The site on this Culicinae protein, sperm flagellar protein 1, posed a problem of mixed chemistry. Its helices set leucine, valine and methionine beside charged side chains, with loops around the edges, so a binder had to cover greasy surface without leaving polar groups stranded away from water.

Target sequence: MPNSPYPVLSPEERDTVLQWVHKFKLSSPIKKLSRDMSDGVLVAEIVHQLFPRLVDLHNYTRGFSIARKLDNWETLNRKVFKKLELGLTPEVIHAIASGQPGAVDVVLLEILMRVDTAAERP

Starting nanobody (VHH): EVQLVESGGGVVQPGGSLRLSCAASGFTFSTYRMYWYRQAAGIERELIASIYFNGLTIYVDSVKGRFTISRDNSENTMYLQMNSLRAEDTGLYYCAARGSLGPSGGGPDYWGQGTLVTVSS

Folding the sequences together gives this model.
Amino acid sequence: MPNSPYPVLSPEERDTVLQWVHKFKLSSPIKKLSRDMSDGVLVAEIVHQLFPRLVDLHNYTRGFSIARKLDNWETLNRKVFKKLELGLTPEVIHAIASGQPGAVDVVLLEILMRVDTAAERP
Amino acid sequence: EVQLVESGGGVVQPGGSLRLSCAASGFTFSTYRMYWYRQAAGIERELIASIYFNGLTIYVDSVKGRFTISRDNSENTMYLQMNSLRAEDTGLYYCAARGSLGPSGGGPDYWGQGTLVTVSS
């Protein structure tokens, strides 16, 4: 039984998410999702490409401190995720910002599932 | 009351085909993630295929190209088409449903009773 307080995606779900993420033009390469996306900036870039009206990239600042990472994720949650009917709890935001393995992977799959639904407007 | 009822299991020769159905009631089917799991004797239940509300499908490698998951939201029914069946596909097949995919633990919200598939020569 894994020790993580968060479910991991199946290997197949994780591979699907990784392949999907690599389709986007991002400001830096991704070697490890949990580390490289912990500050939320690359996720903001992905959401900007999918839903440009929801994201002003100037609202998201690269940073290594937990406070900076939490601010980015709370801004994503308020401006983006709640509008996609994907409201993140403070516990989830803290897990992602702390780099908890598997936490950001789950959120990425949730975004992937909502792309067709949200993108159907002319 | 939520119900998931599998059907379509049976005995089939290797190389044969079966189509499983999962009839759902008691929840908003179109917004749920749907899954097929299987359990062979002495083994933990394993996820083999999933279908999401946006039409995305995901399979484990051992069934890719042979099994097809589908759903019909108007009939509240999920299907598993199983082709080119092998002895290792023998087991109890469960449908399962999950309404949200949060980072906290816990598998599907609802489970069926299972339908038995036996592949024997």

Every structure here was computed, and every effect on binding was a judgment drawn from a prediction model's scoring of the interface, with nothing measured. Numbering runs sequentially along each chain and follows no antibody scheme. All substitutions were in the binder, and each candidate was compared with its parent, the best design up to that point.

## Candidate 1: Gly105→Ile

Gly105→Ile in CDR3 left the score about level. Glycine had grazed target Pro5, and isoleucine only brushed target Ser4, Pro5 and Tyr6. The added side chain apparently buried too little surface to matter, and it was not kept.

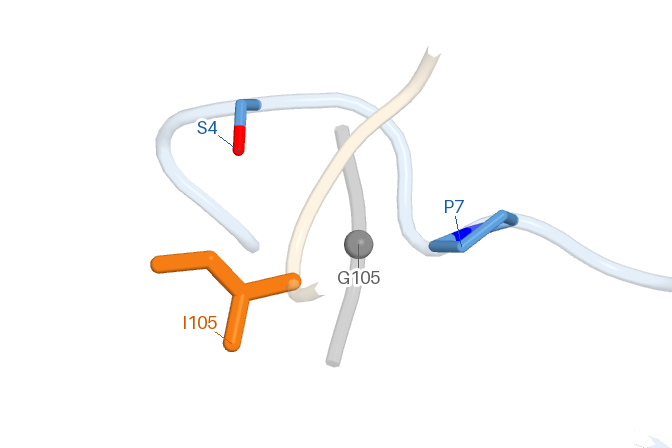
Gly105→Ile near target Ser4 and Pro7, with the old binder laid onto the new pose, the old side chain gray, the new one orange and target residues blue. Each close-up shows one of several predicted models, with close polar atoms joined by dashes; the discussion ignores those that don't recur across predictions.

## Candidate 2: Phe53→Asn/Ser104→Thr

Phe53→Asn/Ser104→Thr was comparable to the parent, which stayed. In CDR2, the ring's packing against target Met113 dwindled to a light touch, while CDR3 position 104 lost its faint contact with target Pro5, Tyr6 and Pro7. The pose shifted and brought binder Arg98 against target Pro7, perhaps offsetting those losses.

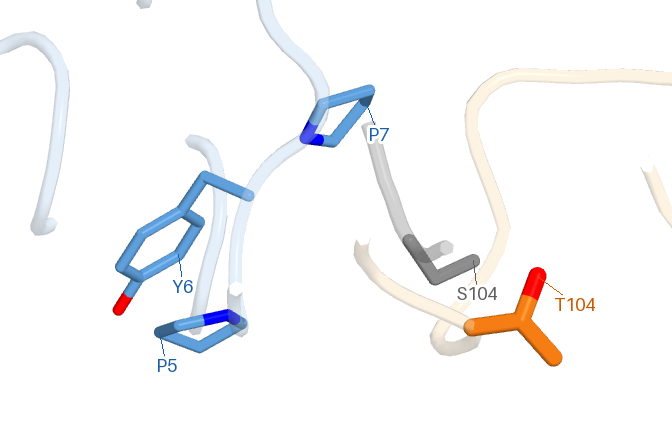
Ser104→Thr beside target Pro5, Tyr6 and Pro7.

## Candidate 3: Asn54→Val/Ser104→Ile

Asn54→Val/Ser104→Ile was inferior by the score and was dropped. Asn54 in CDR2 had rested on target Met113 and hydrogen-bonded to its backbone, whereas Ser104 had been marginal. A valine side chain cannot make that bond, a plausible cost, but the pose was uncertain and neither substitution was isolated.

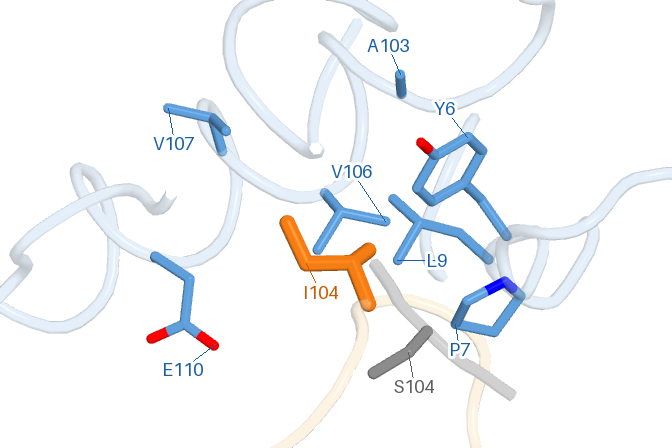
Ser104→Ile laid onto the parent's pose, near target Tyr6, Pro7, Val106 and Glu110.

## Candidate 4: Tyr52→Trp

With Tyr52→Trp in CDR2, the design was inferior to the parent. Tyrosine had hydrogen-bonded to target Glu13 while lying against target Leu109 and Met113. Tryptophan is bulkier and lacks the hydroxyl, so it probably could not do both jobs, though no reliable pose emerged to show this.

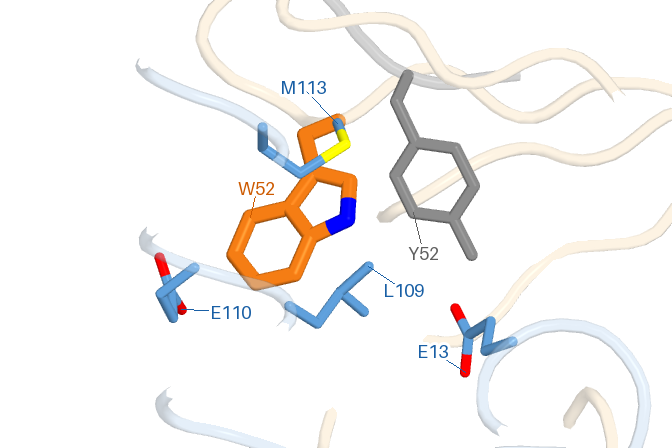
Tyr52→Trp among target Glu13, Leu109, Glu110 and Met113.

## Candidate 5: Ile58→Lys

The score judged Ile58→Lys in CDR2 inferior. Isoleucine had lain across target Glu12, Glu13 and Thr16, and the lysine variant could not be placed with confidence. A positive charge looks attractive beside glutamates, but their side chains also offer carbon surface, which a compact branched residue may have covered better.

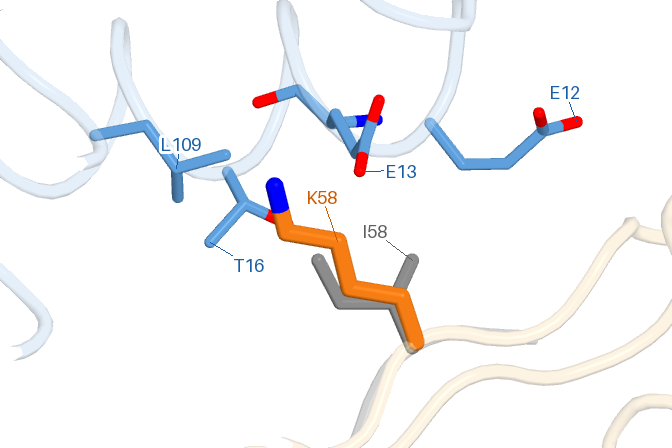
Ile58→Lys laid onto the parent's pose, by target Glu12, Glu13, Thr16 and Leu109.

## Candidate 6: Arg33→Phe

Arg33→Phe in CDR1 scored on a par with the parent and was not adopted. The salt bridge to target Glu110 gave way to ring packing against that residue, and contact with target Met113 persisted. Binder Arg98 now paired with Glu110, which may explain why the loss was tolerated.

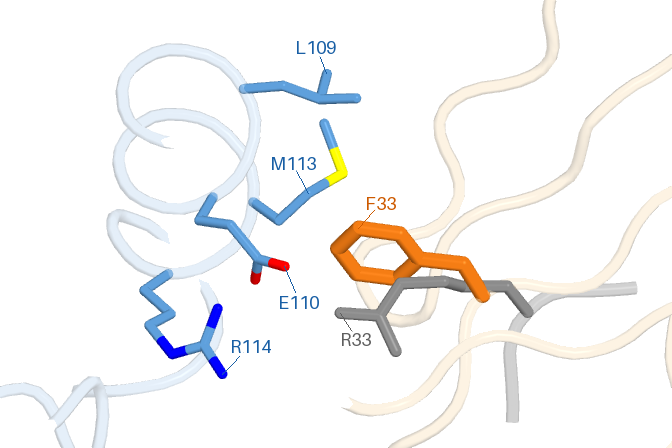
Arg33→Phe facing target Leu109, Glu110, Met113 and Arg114.

## Candidate 7: Asn54→Leu

Asn54→Leu proved inferior by the score, with no dependable pose. Leucine is close to asparagine in size but lacks the amide that could bond to the backbone of target Met113. This single substitution suggested, more directly than candidate 3, that hydrophobic contact alone was insufficient here.

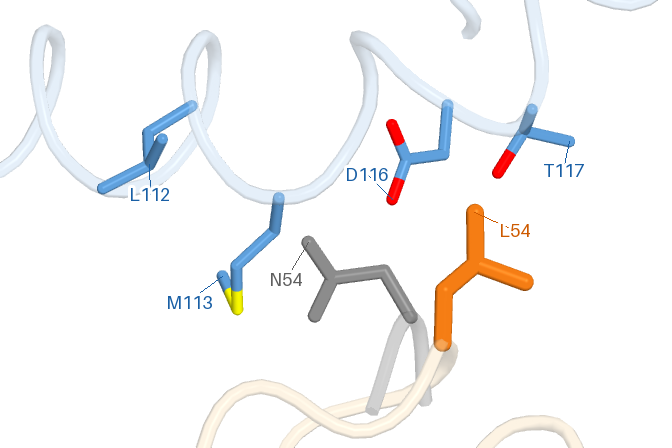
Asn54→Leu laid onto the parent's pose, near target Leu112, Met113, Asp116 and Thr117.

## Candidate 8: Gly102→Ile

Gly102→Ile in CDR3 was superior by the score and became the parent. Glycine had made no consistent contact, whereas isoleucine settled against target Val92, Val106 and Glu110, and covering those valines probably helped.

The pose also shifted. Binder Asn54 gained hydrogen bonds to the backbone of target Leu112 and Val115, and binder Leu56 reached target Thr16, so part of the benefit may have arisen in CDR2.

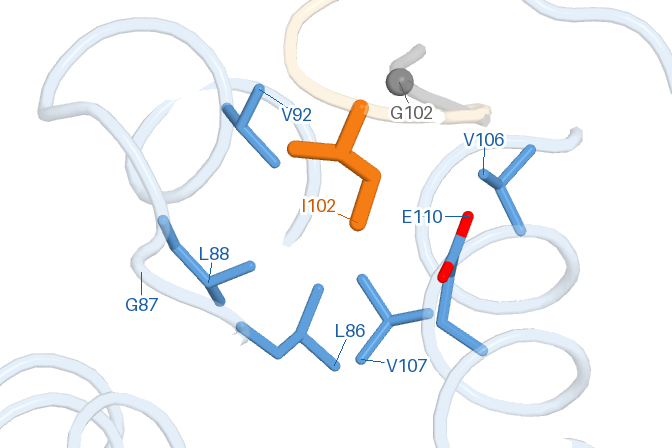
Gly102→Ile among target Leu86, Leu88, Val92, Val106 and Glu110.

## Candidate 9: Phe53→Pro/Leu56→Thr

The CDR2 pair Phe53→Pro/Leu56→Thr was far inferior. In the parent, Phe53 had covered target Met113, and Leu56 had met target Thr16 and Leu112. Proline could have distorted the loop, and threonine offered less nonpolar surface, but the complex was too uncertain to support either explanation.

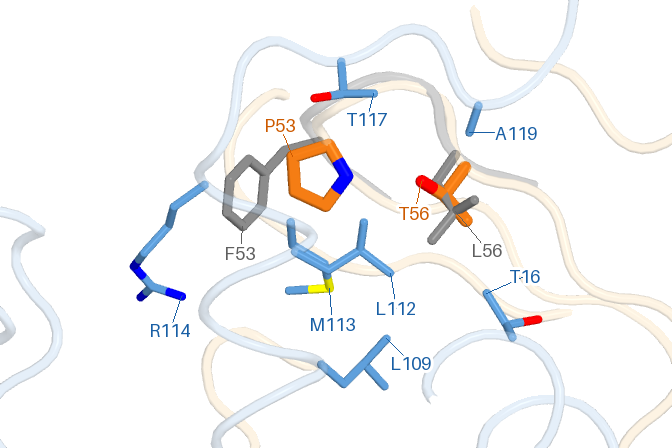
Phe53→Pro/Leu56→Thr near target Thr16, Leu112, Met113 and Arg114.

## Candidate 10: Asn54→Arg/Gly105→Phe

Asn54→Arg/Gly105→Phe came out superior, and both substitutions were carried forward. Asparagine had bonded to target Thr117 and the backbone of Leu112, Met113 and Val115. Arginine instead lay along target Arg114 and bonded to its backbone, showing how a long donor can be accommodated even beside a like charge.

Phe105 held no steady contact where glycine had skimmed target Tyr6 and Pro7. However, binder Ser104 now pressed against both, and binder Leu101 gained Pro7, while binder Leu56 left target Thr16. Either substitution could have driven the improvement.

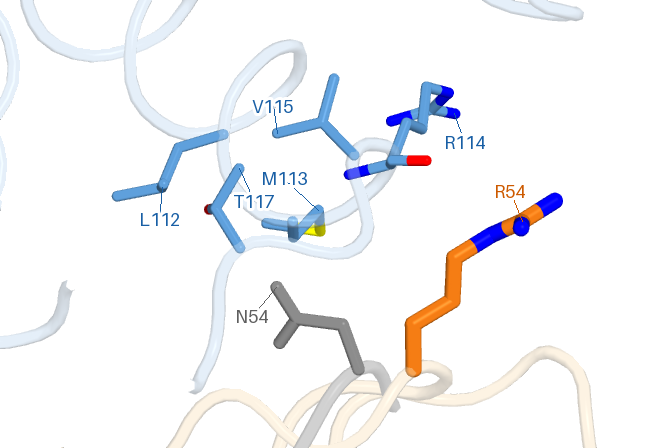
Asn54→Arg beside target Leu112, Met113, Arg114, Val115 and Thr117.

## Candidate 11: Leu101→Phe

Leu101→Phe in CDR3 made the design far inferior by the score. Leucine had fitted among target Pro7, Val106 and Glu110, with its backbone hydrogen-bonded to Glu110. No trustworthy pose remained, perhaps because a broad, rigid ring could not occupy that space and preserve the bond.

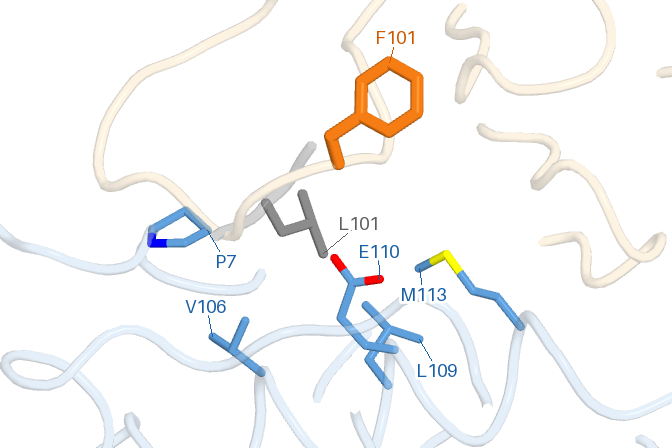
Leu101→Phe laid onto the parent's pose, amid target Pro7, Val106, Leu109 and Glu110.

## Candidate 12: Ile58→Asp

Ile58→Asp was far inferior to the parent and left the pose unresolved. It put a negative charge where isoleucine had contacted target Glu12, Glu13 and Thr16, so repulsion was likely. Since lysine had also lost ground, the simplest shared explanation was the loss of nonpolar packing.

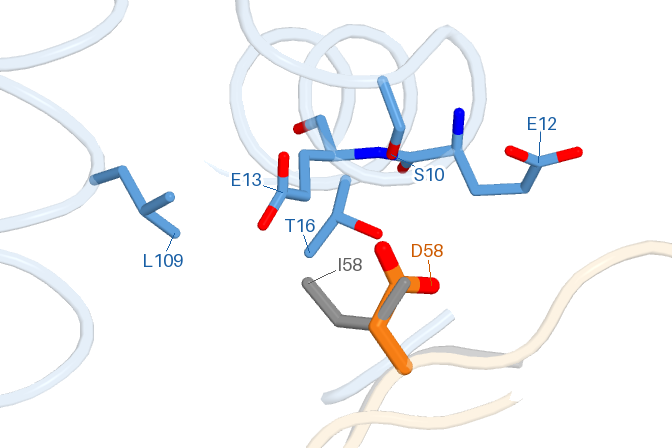
Ile58→Asp laid onto the parent's pose, near target Glu12, Glu13 and Thr16.

## Candidate 13: Leu56→Asp/Leu101→His

By the score, Leu56→Asp/Leu101→His was inferior by a wide margin. Leu56 had leaned on target Leu112 and Met113, and Leu101 had sat among target Pro7, Val106 and Glu110. Polar replacements presumably suited these largely greasy surfaces poorly, although their contacts could not be established or their effects separated.

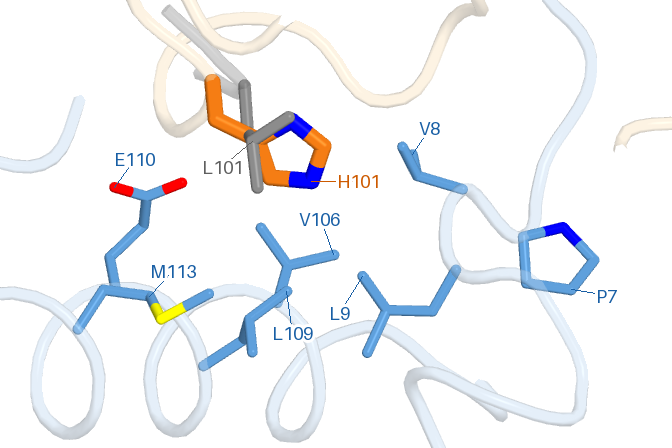
Leu101→His near target Pro7, Val106, Leu109 and Glu110.

## Candidate 14: Tyr52→Asp/Pro103→Asn

Tyr52→Asp/Pro103→Asn ranked far inferior and gave no convincing pose. Tyr52 had bonded to target Glu13 and contacted Met113, while Pro103 in CDR3 had only grazed target Pro5 and Thr89. Replacing an aromatic donor with an acid near Glu13 was the likelier cause, but it was not tested alone.

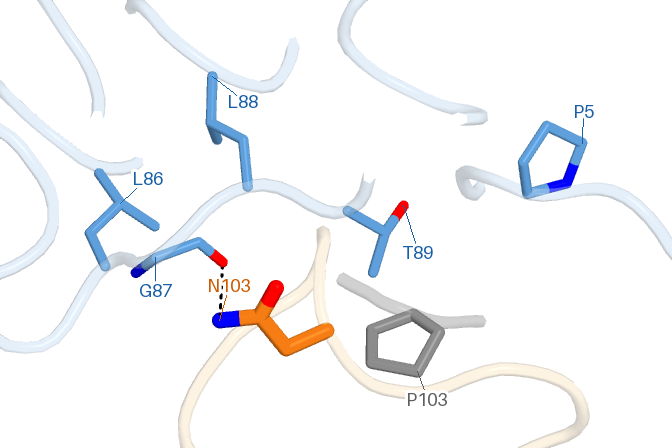
Pro103→Asn by target Pro5, Leu86, Gly87, Leu88 and Thr89.

## Candidate 15: Arg54→Gln/Leu56→Ile

The combination Arg54→Gln/Leu56→Ile was far inferior by the score. Glutamine may have been too short to reproduce arginine's hold on target Arg114, and isoleucine's earlier branching may have upset the fit against target Leu112 and Met113. Without a reliable pose, the contacts could not explain so large a drop.

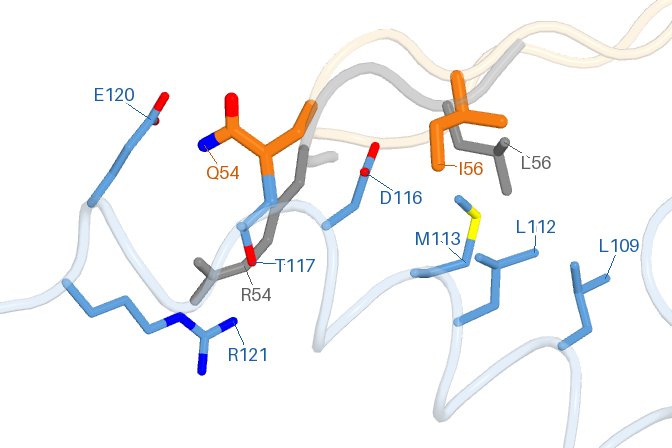
Arg54→Gln/Leu56→Ile near target Leu112, Met113, Asp116 and Thr117.

## Candidate 16: Pro103→Gly/Phe105→Gly

Pro103→Gly/Phe105→Gly was superior to the parent and replaced it. Neither old residue had engaged the target much, but Gly103 and Gly105 made backbone-to-backbone hydrogen bonds with target Pro5 and Ser4, respectively. Glycine has the backbone NH that proline lacks, and its flexibility plausibly let CDR3 align with this target loop.

Nearby, binder Ile102 exchanged target Val106 for Leu88 and Glu110, and binder Ser104 gave up its packing against target Tyr6 and Pro7.

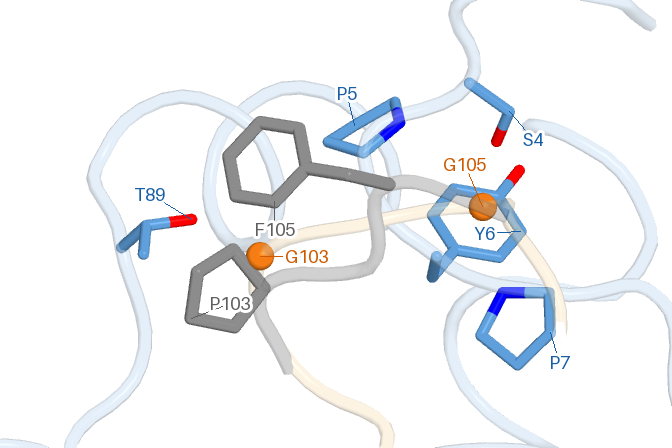
Pro103→Gly/Phe105→Gly along target Ser4, Pro5, Tyr6 and Pro7, with the old binder laid onto the new pose.

## Candidate 17: Arg54→Thr/Gly103→Val

Arg54→Thr/Gly103→Val was far inferior and was discarded. Arg54 had engaged target Arg114 and shared a backbone hydrogen bond with target Ala119, while Gly103 had bonded to target Pro5. Threonine's short reach or valine's restricted backbone could have been responsible, but the new pose was too doubtful to tell.

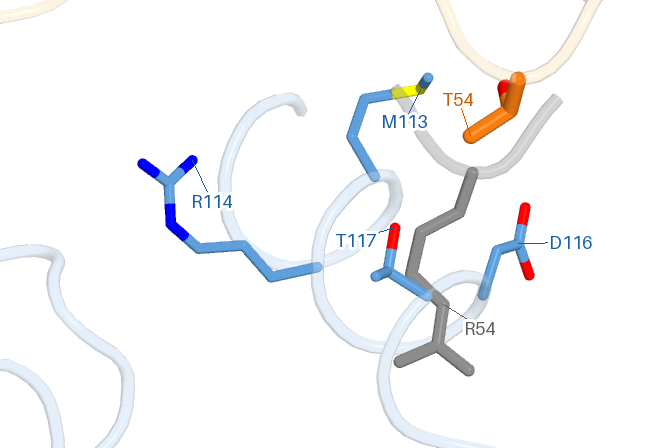
Arg54→Thr beside target Met113, Arg114, Asp116 and Thr117.

## The overall best and its lessons

Candidate 16 was the best design, far superior to the start by the score and with a confidently predicted interface. It carried Asn54→Arg/Gly102→Ile/Pro103→Gly, position 105 having returned to glycine.

Final sequence: EVQLVESGGGVVQPGGSLRLSCAASGFTFSTYRMYWYRQAAGIERELIASIYFRGLTIYVDSVKGRFTISRDNSENTMYLQMNSLRAEDTGLYYCAARGSLIGSGGGPDYWGQGTLVTVSS

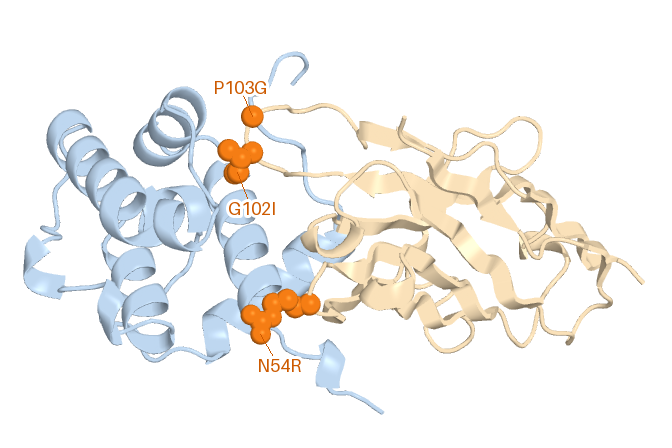
The whole final complex, with the target pale blue, the binder pale orange and side chains that differ from the start as orange spheres.

In CDR2, the predictions favored Tyr52 to link target Glu13 with Leu109 and Met113, and nonpolar Ile58 across target Glu12, Glu13 and Thr16. Binder Phe53 and Leu56 covered target Met113 and Leu112. Position 54 did best with a donor that reached the target backbone, arginine in the final design, and polarity alone was no guarantee. Binder Arg33 paired with target Glu110, although it had appeared replaceable in the starting design.

In CDR3, they favored aliphatic side chains followed by a flexible stretch. Leu101 fitted among target Pro7, Val106, Leu109 and Glu110, and Ile102 met target Leu86, Leu88 and Glu110. Gly103, Ser104 and Gly105 then bonded through their backbones to target Pro5 and Ser4.

The predictions argued against larger rings at binder positions 52 and 101, either charge at 58, and a purely hydrophobic residue at 54. Less certainly, because the substitutions came in pairs, they also disfavored aspartate at 52, proline at 53, polar residues at 56 and 101, and valine at 103.